Reading side-chain swaps in an antibody against a STAS/SEC14 domain protein

The starting design is an antibody Fv that sits across loops and neighbouring helices of a STAS/SEC14 domain-containing protein from Arthrobacter. All structures and binding effects described here are computed, and nothing has been measured.

Target sequence: MDGQPQVTDVEAFTAGMRGSILWVKWSSSATVSEDMAVALIERADQICPNLCPPMLVELNGMVSLARGALHYFATGLNIAALALVGPSAVDRTLSQYFRQVHEPPFPTRHFEDHDEARAWLTNHPHSA

Starting design: VH: EVQLVESGAEVKKPGASVKVSCKASGYTFDDYNMHWVRQAPGQRLEWMGWIQPDEGGTKYSQKFQDRVTITRDTSASTAYMELSSLRSEDTAIYYCARYYSEATLSQPLRPSKALAYWGQGTLVTVSS VL: QSALTQPASVSGSPGQSITISCTGTSSDIGLYDYVSWFQQHPGKAPKLMLYDVSKRPSGVSSRFSGSKSGNTASLTISGLQAEDEADYYCSSYAINPPTVFGGGTKLTVL

Folding the sequences together gives this model.
């Protein structure tokens, strides 16, 4: 029997620093609402209150994304660059839509492989 | 040091086309949209469109969409704006511009949709 | 297309403070904090003086400050100097087009 405490509150995402990169993973099959977008932005500011890190996001088979959520990401994230990681053509199309419609002020690229994403992000100087 | 250097002044007749170039240096050209903005004599600044240099995607102002074409040559780090069917009211200075992205140790970068880096401007005069 | 409203001109004496207003709508200044101010001297490209309402780019004097309330943003220049004489433009993010500009304000330093 596993005696470890369990987190009973299912979060829509996890976020934390891995080296110099702010790493975010959405829960599988997440529906990303405007409230979830605001929550991620607030969490990022809590983790990096005076930094502007590159960010890696694992999309993890997201089911849907509220129209307004992308607007909040494009206007509220304090990051140097954004790598969106997901294996599908749908994931790439999401990245293209985000960039075309919402025009985030930071470099944004889609990757299938998080090692390629990490390598790309390390080429973006940011405040330490 | 982000620098945007535009092509020289042009004199054109009504009905002609003009193509202005903008050579970028001091940053990774593919990472940031290039905007085009014009200013007629005594008039406000007027947004014309942008290009995503990595994928070639564009967005145009509704006012100009039938006459403007924005392109780029990524190997030359150069964007182009072509305006066709010129009229006398197209006499203006044409600027390329890019969003602010500077980060410093004393002031965290906050991503912004603020056009911080400008070309020197290209005067296009349309006269018969 | 929407546009931001600025006074056509403002004047002040060296050492005084002046304020330039920029009025938009609930779809631009009232909704977003992407408000910028530009200084433009004759024959020169615009220079970014403030972004995100009140933040100064590196190298811009602390004499330049900004604020907003509701649909109106303000640029304040304290300790006026002769070199501040220029045209000043505000801009704000909007959805389409992504940038809307004010008509400009000519600042004269007497």
């Amino acid at each position: 029997m596993d005696g470890q405490p369990q987190v009973t509150d299912v979060e829509a995402f996890t976020a934390g620093m891995r080296g110099s990169i702010l790493w975010v993973k959405w829960s599988s099959s997440a529906t990303v609402s405007e409230d979830m977008a605001v929550a991620l932005i607030e969490r990022a500011d809590q983790i990096c209150p005076n930094l502007c890190p590159p960010m890696l996001v694992e999309l993890n088979g997201m089911v849907s994304l509220a129209r307004g959520a992308l607007h909040y990401f494009a206007t509220g994230l304090n990051i140097a660059a954004l790598a969106l990681v997901g294996p599908s053509a749908v994931d790439r199309t999401l990245s293209q839509y985000f960039r075309q419609v919402h025009e985030p002020p930071f470099p944004t690229r889609h990757f299938e492989d998080h090692d390629e994403a990490r390598a790309w992000l390390t080429n973006h100087p940011h405040s330490a | 040091e982000v620098q945007l250097v535009e092509s020289g002044a042009e004199v054109k007749k009504p009905g002609a086309s003009v193509k202005v170039s903008c050579k970028a240096s001091g940053y990774t050209f593919d990472d940031y949209n290039m905007h085009w903005v014009r200013q007629a004599p005594g008039q406000r600044l007027e947004w014309m469109g942008w290009i995503q240099p990595d994928e070639g995607g564009t967005k145009y102002s509704q006012k100009f969409q039938d006459r403007v074409t924005i392109t780029r040559d990524t190997s030359a780090s150069t964007a182009y704006m072509e305006l066709s069917s010129l009229r006398s009211e197209d006499t203006a200075i044409y600027y390329c511009a890019r969003y602010y992205s500077e980060a410093t140790l004393s002031q965290p970068l906050r991503p912004s949709k603020a056009l911080a880096y400008w070309g020197q401007g290209t005067l296009v005069t349309v006269s018969s | 297309q929407s546009a931001l409203t600025q006074p056509a001109s403002v004047s002040g004496s060296p050492g005084q403070s002046i304020t330039i207003s920029c009025t938009g709508t609930s779809s631009d200044i009232g909704l977003y904090d992407y408000v910028s101010w530009f200084q433009q001297h004759p024959g020169k490209a615009p220079k970014l003086m403030l972004y995100d309402v009140s933040k100064r780019p590196s190298g811009v004097s602390s004499r330049f400050s900004g604020s907003k309330s509701g649909n109106t943003a303000s640029l304040t220049i304290s300790g006026l100097q002769a070199e501040d004489e220029a045209d000043y433009y505000c801009s704000s993010y909007a959805i389409n087009p992504p940038t809307v500009f004010g008509g400009g304000t000519k600042l004269t330093v007497l």

Residues prefixed H: or L: belong to the antibody's heavy or light chain, and those without a prefix belong to the target. Numbering runs sequentially along each chain and follows no antibody scheme.

The heavy chain makes most of the contacts. H:Asn33, H:His35, H:Trp50 and H:Tyr99 hydrogen-bond to Glu103 in a target loop, while H:Asp54 and H:Glu55 of CDR-H2 pair with arginines on the adjoining helix. CDR-H3 lies against Asn50, Cys52, Asn78, Ile79, Pro105 and Phe106, and CDR-H1 rests on Pro107 and His124. The light chain meets His71 and Thr75 on another helix. Each variant is made from, and compared with, the best design so far, called the parent sequence.

Variant 1. The swap H:E55A shortens a CDR-H2 glutamate that forms salt bridges with Arg92 and Arg99. Predicted affinity is far lower, and the starting design remains the parent sequence. The complex can no longer be modelled with confidence, so there are no new contacts to read. Alanine has neither charge nor reach, which suggests that the acid helps locate the antibody on this basic helix.

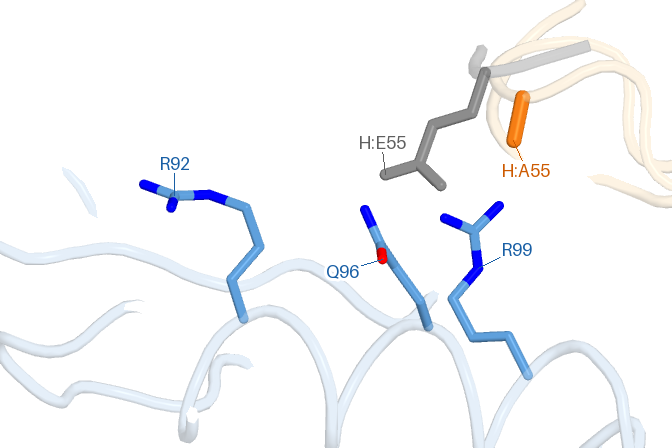
H:E55A is shown with target Arg92, Gln96 and Arg99; in the close-ups the old side chain is gray, the new one orange and the target's residues blue. Only one of the repeated predictions is pictured each time, with dashes for its possible hydrogen bonds; the description keeps to bonds found in a majority of the models.

Variant 2. H:T104G/H:K113L alters CDR-H3. H:Thr104 only grazes Ser127, whereas H:Lys113 hydrogen-bonds to the backbone of His102 and Glu103 and lies against Pro105. The pair is predicted to weaken binding greatly and is dropped. No reliable pose emerges. Leucine cannot supply the lysine's side-chain hydrogen bonds and glycine may loosen the loop, but their effects cannot be separated.

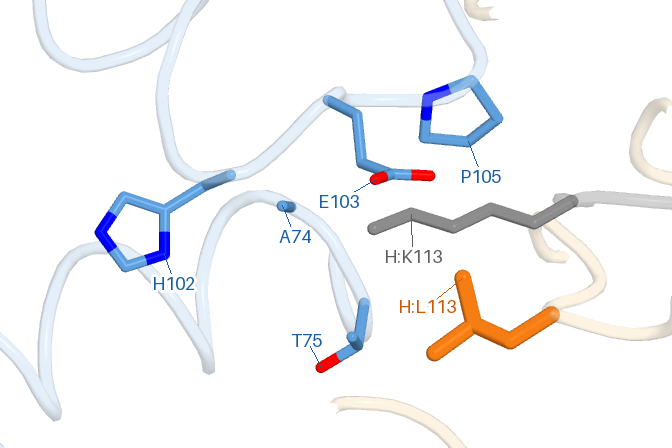
H:K113L is shown with target His102, Glu103 and Pro105.

Variant 3. L:Y34F takes the hydroxyl off a CDR-L1 tyrosine that rests on Thr75. This variant is superior by the score and becomes the parent sequence. L:Phe34 rests on Thr75 just as the tyrosine does, so the contacts alone do not explain the gain. Possibly the ring does the useful work, and phenylalanine avoids the cost of shielding an unpaired hydroxyl from water.

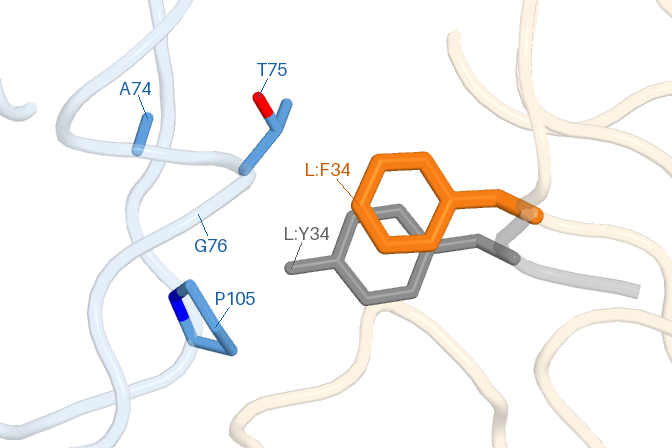
L:Y34F is shown with target Ala74, Thr75, Gly76 and Pro105.

Variant 4. In H:D30W/H:T58V, both old residues make backbone hydrogen bonds, H:Asp30 of CDR-H1 with Arg109 and H:Thr58 of CDR-H2 with Gln100. The swaps are predicted to diminish binding, and neither is kept. H:Val58 preserves the bond to Gln100, but H:Trp30 finds no lasting contact. Losing an acid near Arg109 is a plausible cause, although the valine may contribute.

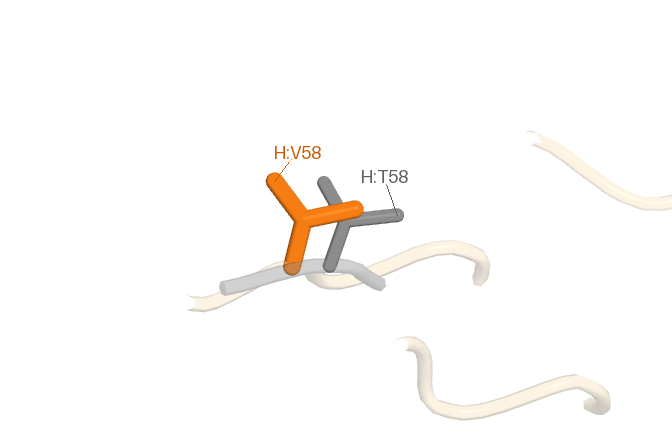
H:T58V is shown, with no target residue near enough to be drawn.

Variant 5. L:Y93K puts a positive charge in CDR-L3, replacing a tyrosine with no stable hold on the target. By the score the result is far inferior, so the parent sequence stands. L:Lys93 does form a salt bridge with Glu103. H:Gln52 also gains a hydrogen bond to Gln100, while H:Thr58 loses its own. A new salt bridge is evidently no guarantee of improvement. With H:Lys113 already at the backbone of Glu103, another lysine may crowd the site with positive charge.

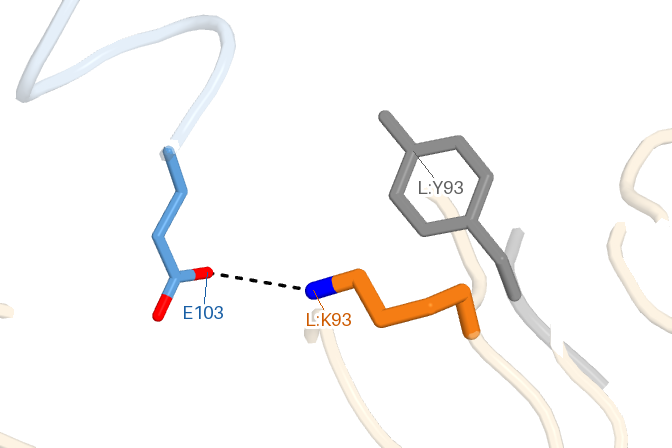
L:Y93K is shown with target Glu103.

Variant 6. H:D54W replaces a CDR-H2 aspartate that, in the current parent sequence, forms salt bridges with Arg99 and with Arg109 on a target strand. Predicted affinity falls, and the aspartate stays. The tryptophan lies against Arg109, but the salt bridges are gone. Aromatic rings can stack well on arginine, yet here that seems a poor exchange for a complementary charge.

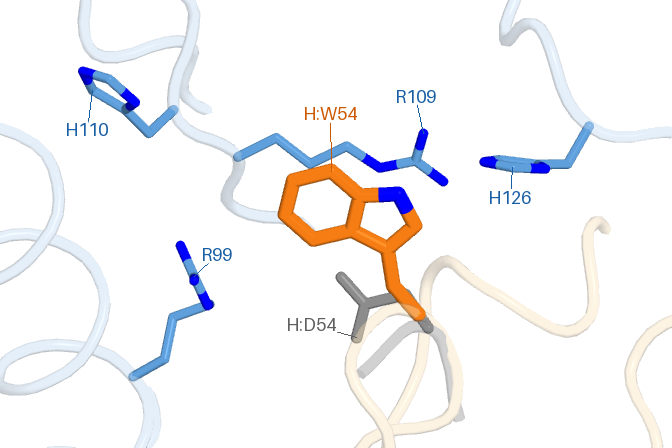
H:D54W is shown with target Arg99, Arg109, His110 and His126.

Variant 7. H:L109N puts a polar side chain in place of a CDR-H3 leucine that leans on Cys52 and Ser127. Predicted affinity is essentially unchanged, and the swap is not adopted. The asparagine only brushes Cys52. Since the reduced packing has so little effect, the leucine's hydrophobic contact probably contributes little.

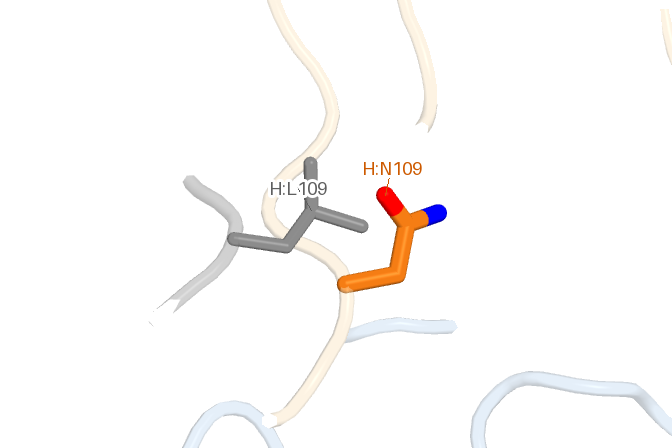
H:L109N is shown with the old binder superimposed on the new pose and no target residue close enough to draw.

Variant 8. H:L109Y offers an aromatic ring in place of the same leucine against Cys52 and Ser127. The variant is about level by the score, so leucine remains. H:Tyr109 contacts Cys52 and adds a backbone hydrogen bond with Asn78. Aliphatic, polar and aromatic side chains all perform alike, suggesting a tolerant position at the rim of the interface.

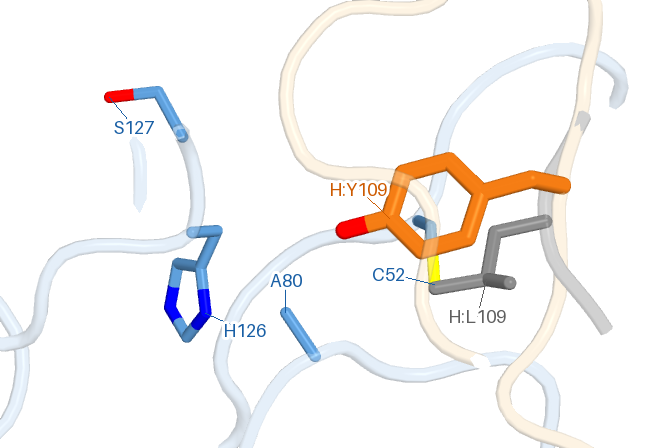
H:L109Y is shown with target Cys52, Ala80, His126 and Ser127.

Variant 9. H:L105D/L:L31G replaces leucines in CDR-H3 and CDR-L1, neither of which touches the target consistently. Together the swaps are predicted to boost binding, and both pass into the parent sequence. The new residues make no lasting contact either, although H:Arg110 now lies against Cys52. The effect may be indirect, through the way the loops settle, and it cannot be assigned to either swap.

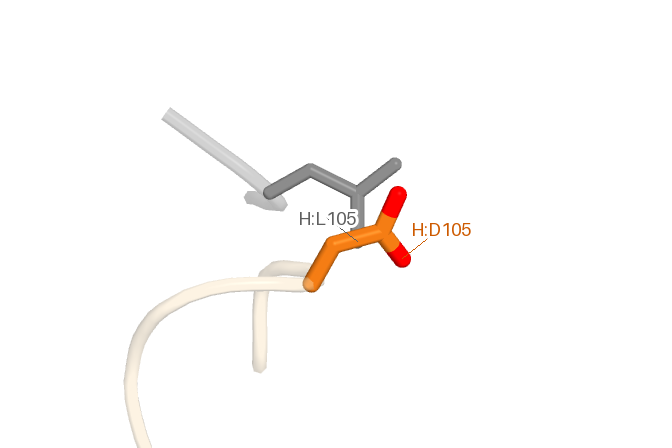
H:L105D is shown with the old binder overlaid on the new pose and no target residue within drawing range.

Variant 10. H:Y32F/H:K113P changes the CDR-H1 tyrosine on Pro107 and the lysine that bonds to the backbone of His102 and Glu103. This combination is predicted to diminish binding sharply and is set aside. H:Phe32 still meets Pro107 and H:Pro113 meets Pro105, but the lysine's hydrogen bonds vanish, as do those from H:Asn33, H:His35 and H:Tyr99 to Glu103. New salt bridges join H:Lys59 to Glu103 and H:Glu55 to Arg92, and L:Tyr93 bonds to the His102 backbone. These apparently cannot make up for the disrupted network around Glu103. Either swap, or both, could be responsible.

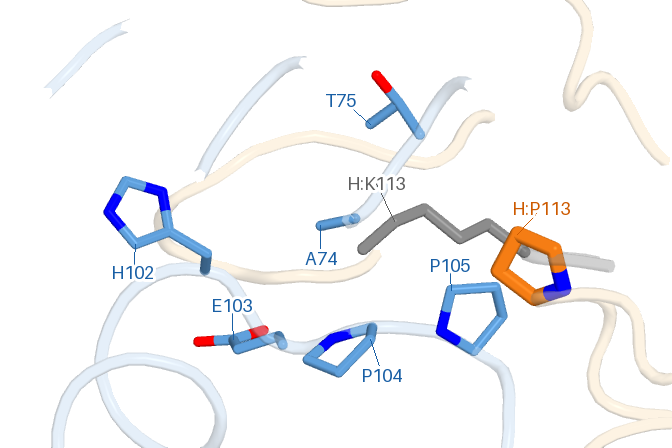
H:K113P is shown with target His102, Glu103, Pro104 and Pro105.

Variant 11. H:Y99F/H:P111G acts on CDR-H3, where H:Tyr99 hydrogen-bonds to Glu103 and packs against it and Pro105, and H:Pro111 nestles against Ala80, Pro105 and Phe106. The variant is inferior by the score and goes no further. H:Phe99 keeps the packing but loses the hydrogen bond, H:Gly111 hardly reaches Pro105, and H:Ala103 picks up a contact with Ser127. Both losses could matter. Unlike the hydroxyl removed from L:Tyr34, this one has a charged partner on the target.

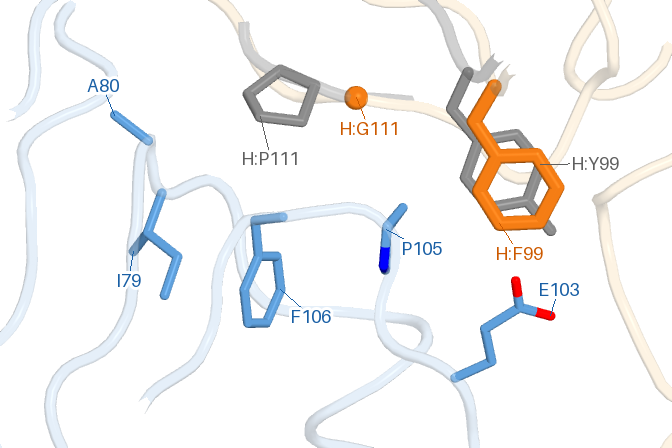
H:P111G/H:Y99F is shown with target Ala80, Glu103, Pro105 and Phe106.

Variant 12. H:D30N/H:S112G alters residues that now only skim the target, H:Asp30 at Arg109 and H:Ser112 at Pro105. Predicted affinity is lower, and the parent sequence is retained. The replacements make the same faint contacts, but H:Asp31 loses its packing on His124 and H:Arg110 its packing on Cys52. Less negative charge near Arg109 would fit both this result and variant 4, though a more flexible CDR-H3 is also a possible cause.

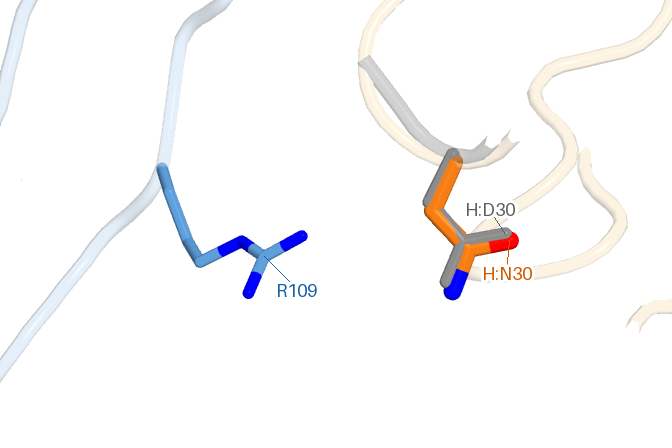
H:D30N is shown with target Arg109.

Variant 13. H:K113P/L:Y93K replaces the lysine at His102, Glu103 and Pro105, along with a tyrosine that now rests on His71. The pair is predicted to strengthen binding and becomes the parent sequence. H:Pro113 packs against Pro105, L:Lys93 forms a salt bridge with Glu103, and the heavy-chain hydrogen bonds to Glu103 survive. H:Lys59 gains a bond to the Gln100 backbone, while H:Arg110 bonds to the Leu77 backbone and lies against Asn78. Each swap appeared earlier in a far inferior variant, so context matters. A reasonable inference is that this site suits a single lysine, and that removing H:Lys113 lets L:Lys93 take over. The earlier backgrounds differ in other residues too, so this remains unproven.

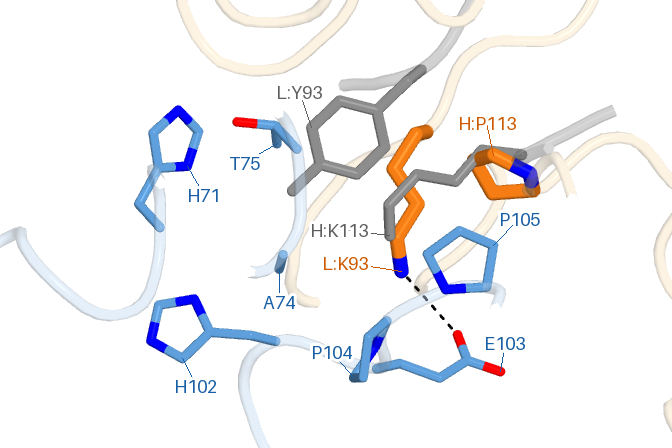
H:K113P/L:Y93K is shown with target His71, His102, Glu103 and Pro105.

Variant 14. H:T58Y/H:S112E enlarges the threonine that makes a backbone hydrogen bond with Gln100 and the serine that grazes Pro105. Predicted affinity is much lower, and both swaps are discarded. The modelled pose is too uncertain to show why. Added bulk at either site, or a new acid near the Glu103 loop, could interfere with docking.

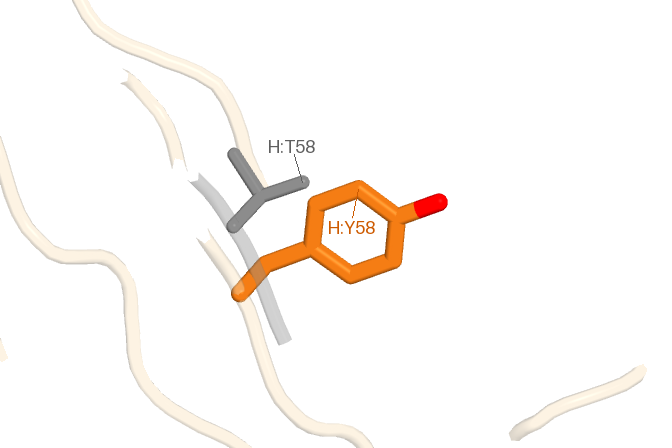
H:T58Y is shown, with no target residue sufficiently close to appear.

Variant 15. H:D54S puts a small neutral side chain in place of the aspartate paired with Arg99 and Arg109. The swap is predicted to weaken binding, so the parent sequence holds. Serine keeps a hydrogen bond to Arg99, and new packing appears between H:Asn33 and Glu103 and between H:Gln52 and Arg99. Since both small serine and large tryptophan fall short, the negative charge is probably what this position needs.

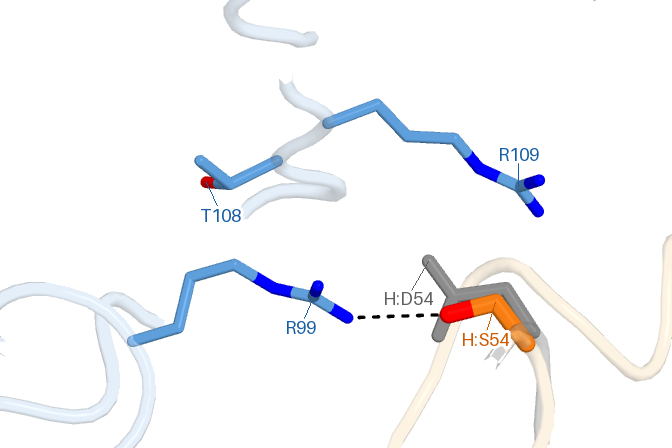
H:D54S is shown with target Arg99, Thr108 and Arg109.

The best design overall is variant 13, which carries H:L105D/H:K113P/L:L31G/L:Y34F/L:Y93K. It is far superior to the starting design by the score, and its interface is modelled with confidence.

Final design: VH: EVQLVESGAEVKKPGASVKVSCKASGYTFDDYNMHWVRQAPGQRLEWMGWIQPDEGGTKYSQKFQDRVTITRDTSASTAYMELSSLRSEDTAIYYCARYYSEATDSQPLRPSPALAYWGQGTLVTVSS VL: QSALTQPASVSGSPGQSITISCTGTSSDIGGYDFVSWFQQHPGKAPKLMLYDVSKRPSGVSSRFSGSKSGNTASLTISGLQAEDEADYYCSSKAINPPTVFGGGTKLTVL

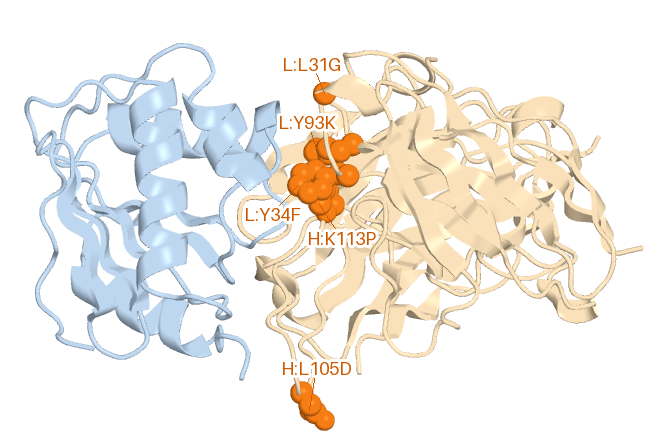
The whole final complex is shown with the target pale blue, the binder pale orange and the side chains that differ from the start as orange spheres.

The predictions favor a binder that surrounds Glu103 with hydrogen-bond donors, here H:Asn33, H:His35 and H:Tyr99, and places a lysine beside it. That lysine does best as L:Lys93 combined with H:Pro113. The target's arginines call for acids, with H:Asp54 and H:Glu55 at Arg99, and H:Asp54 and H:Asp31 at Arg109. Rings supply much of the packing: H:Pro111 and H:Pro113 on Pro105, H:Tyr32 on Pro107, H:Trp50 on Gln100 and Glu103, and L:Phe34 on Thr75. H:Arg110 adds bonds to the backbone of Ala74, Thr75 and Leu77, while H:109 accepts varied side chains.

The same predictions argue against neutralizing the CDR-H2 acids, keeping lysines at both H:113 and L:93, or disturbing the hydrogen bonds to Glu103. Glycine in CDR-H3, loss of H:Asp30 and bulk at H:58 also merit caution, although each is tested only alongside another swap.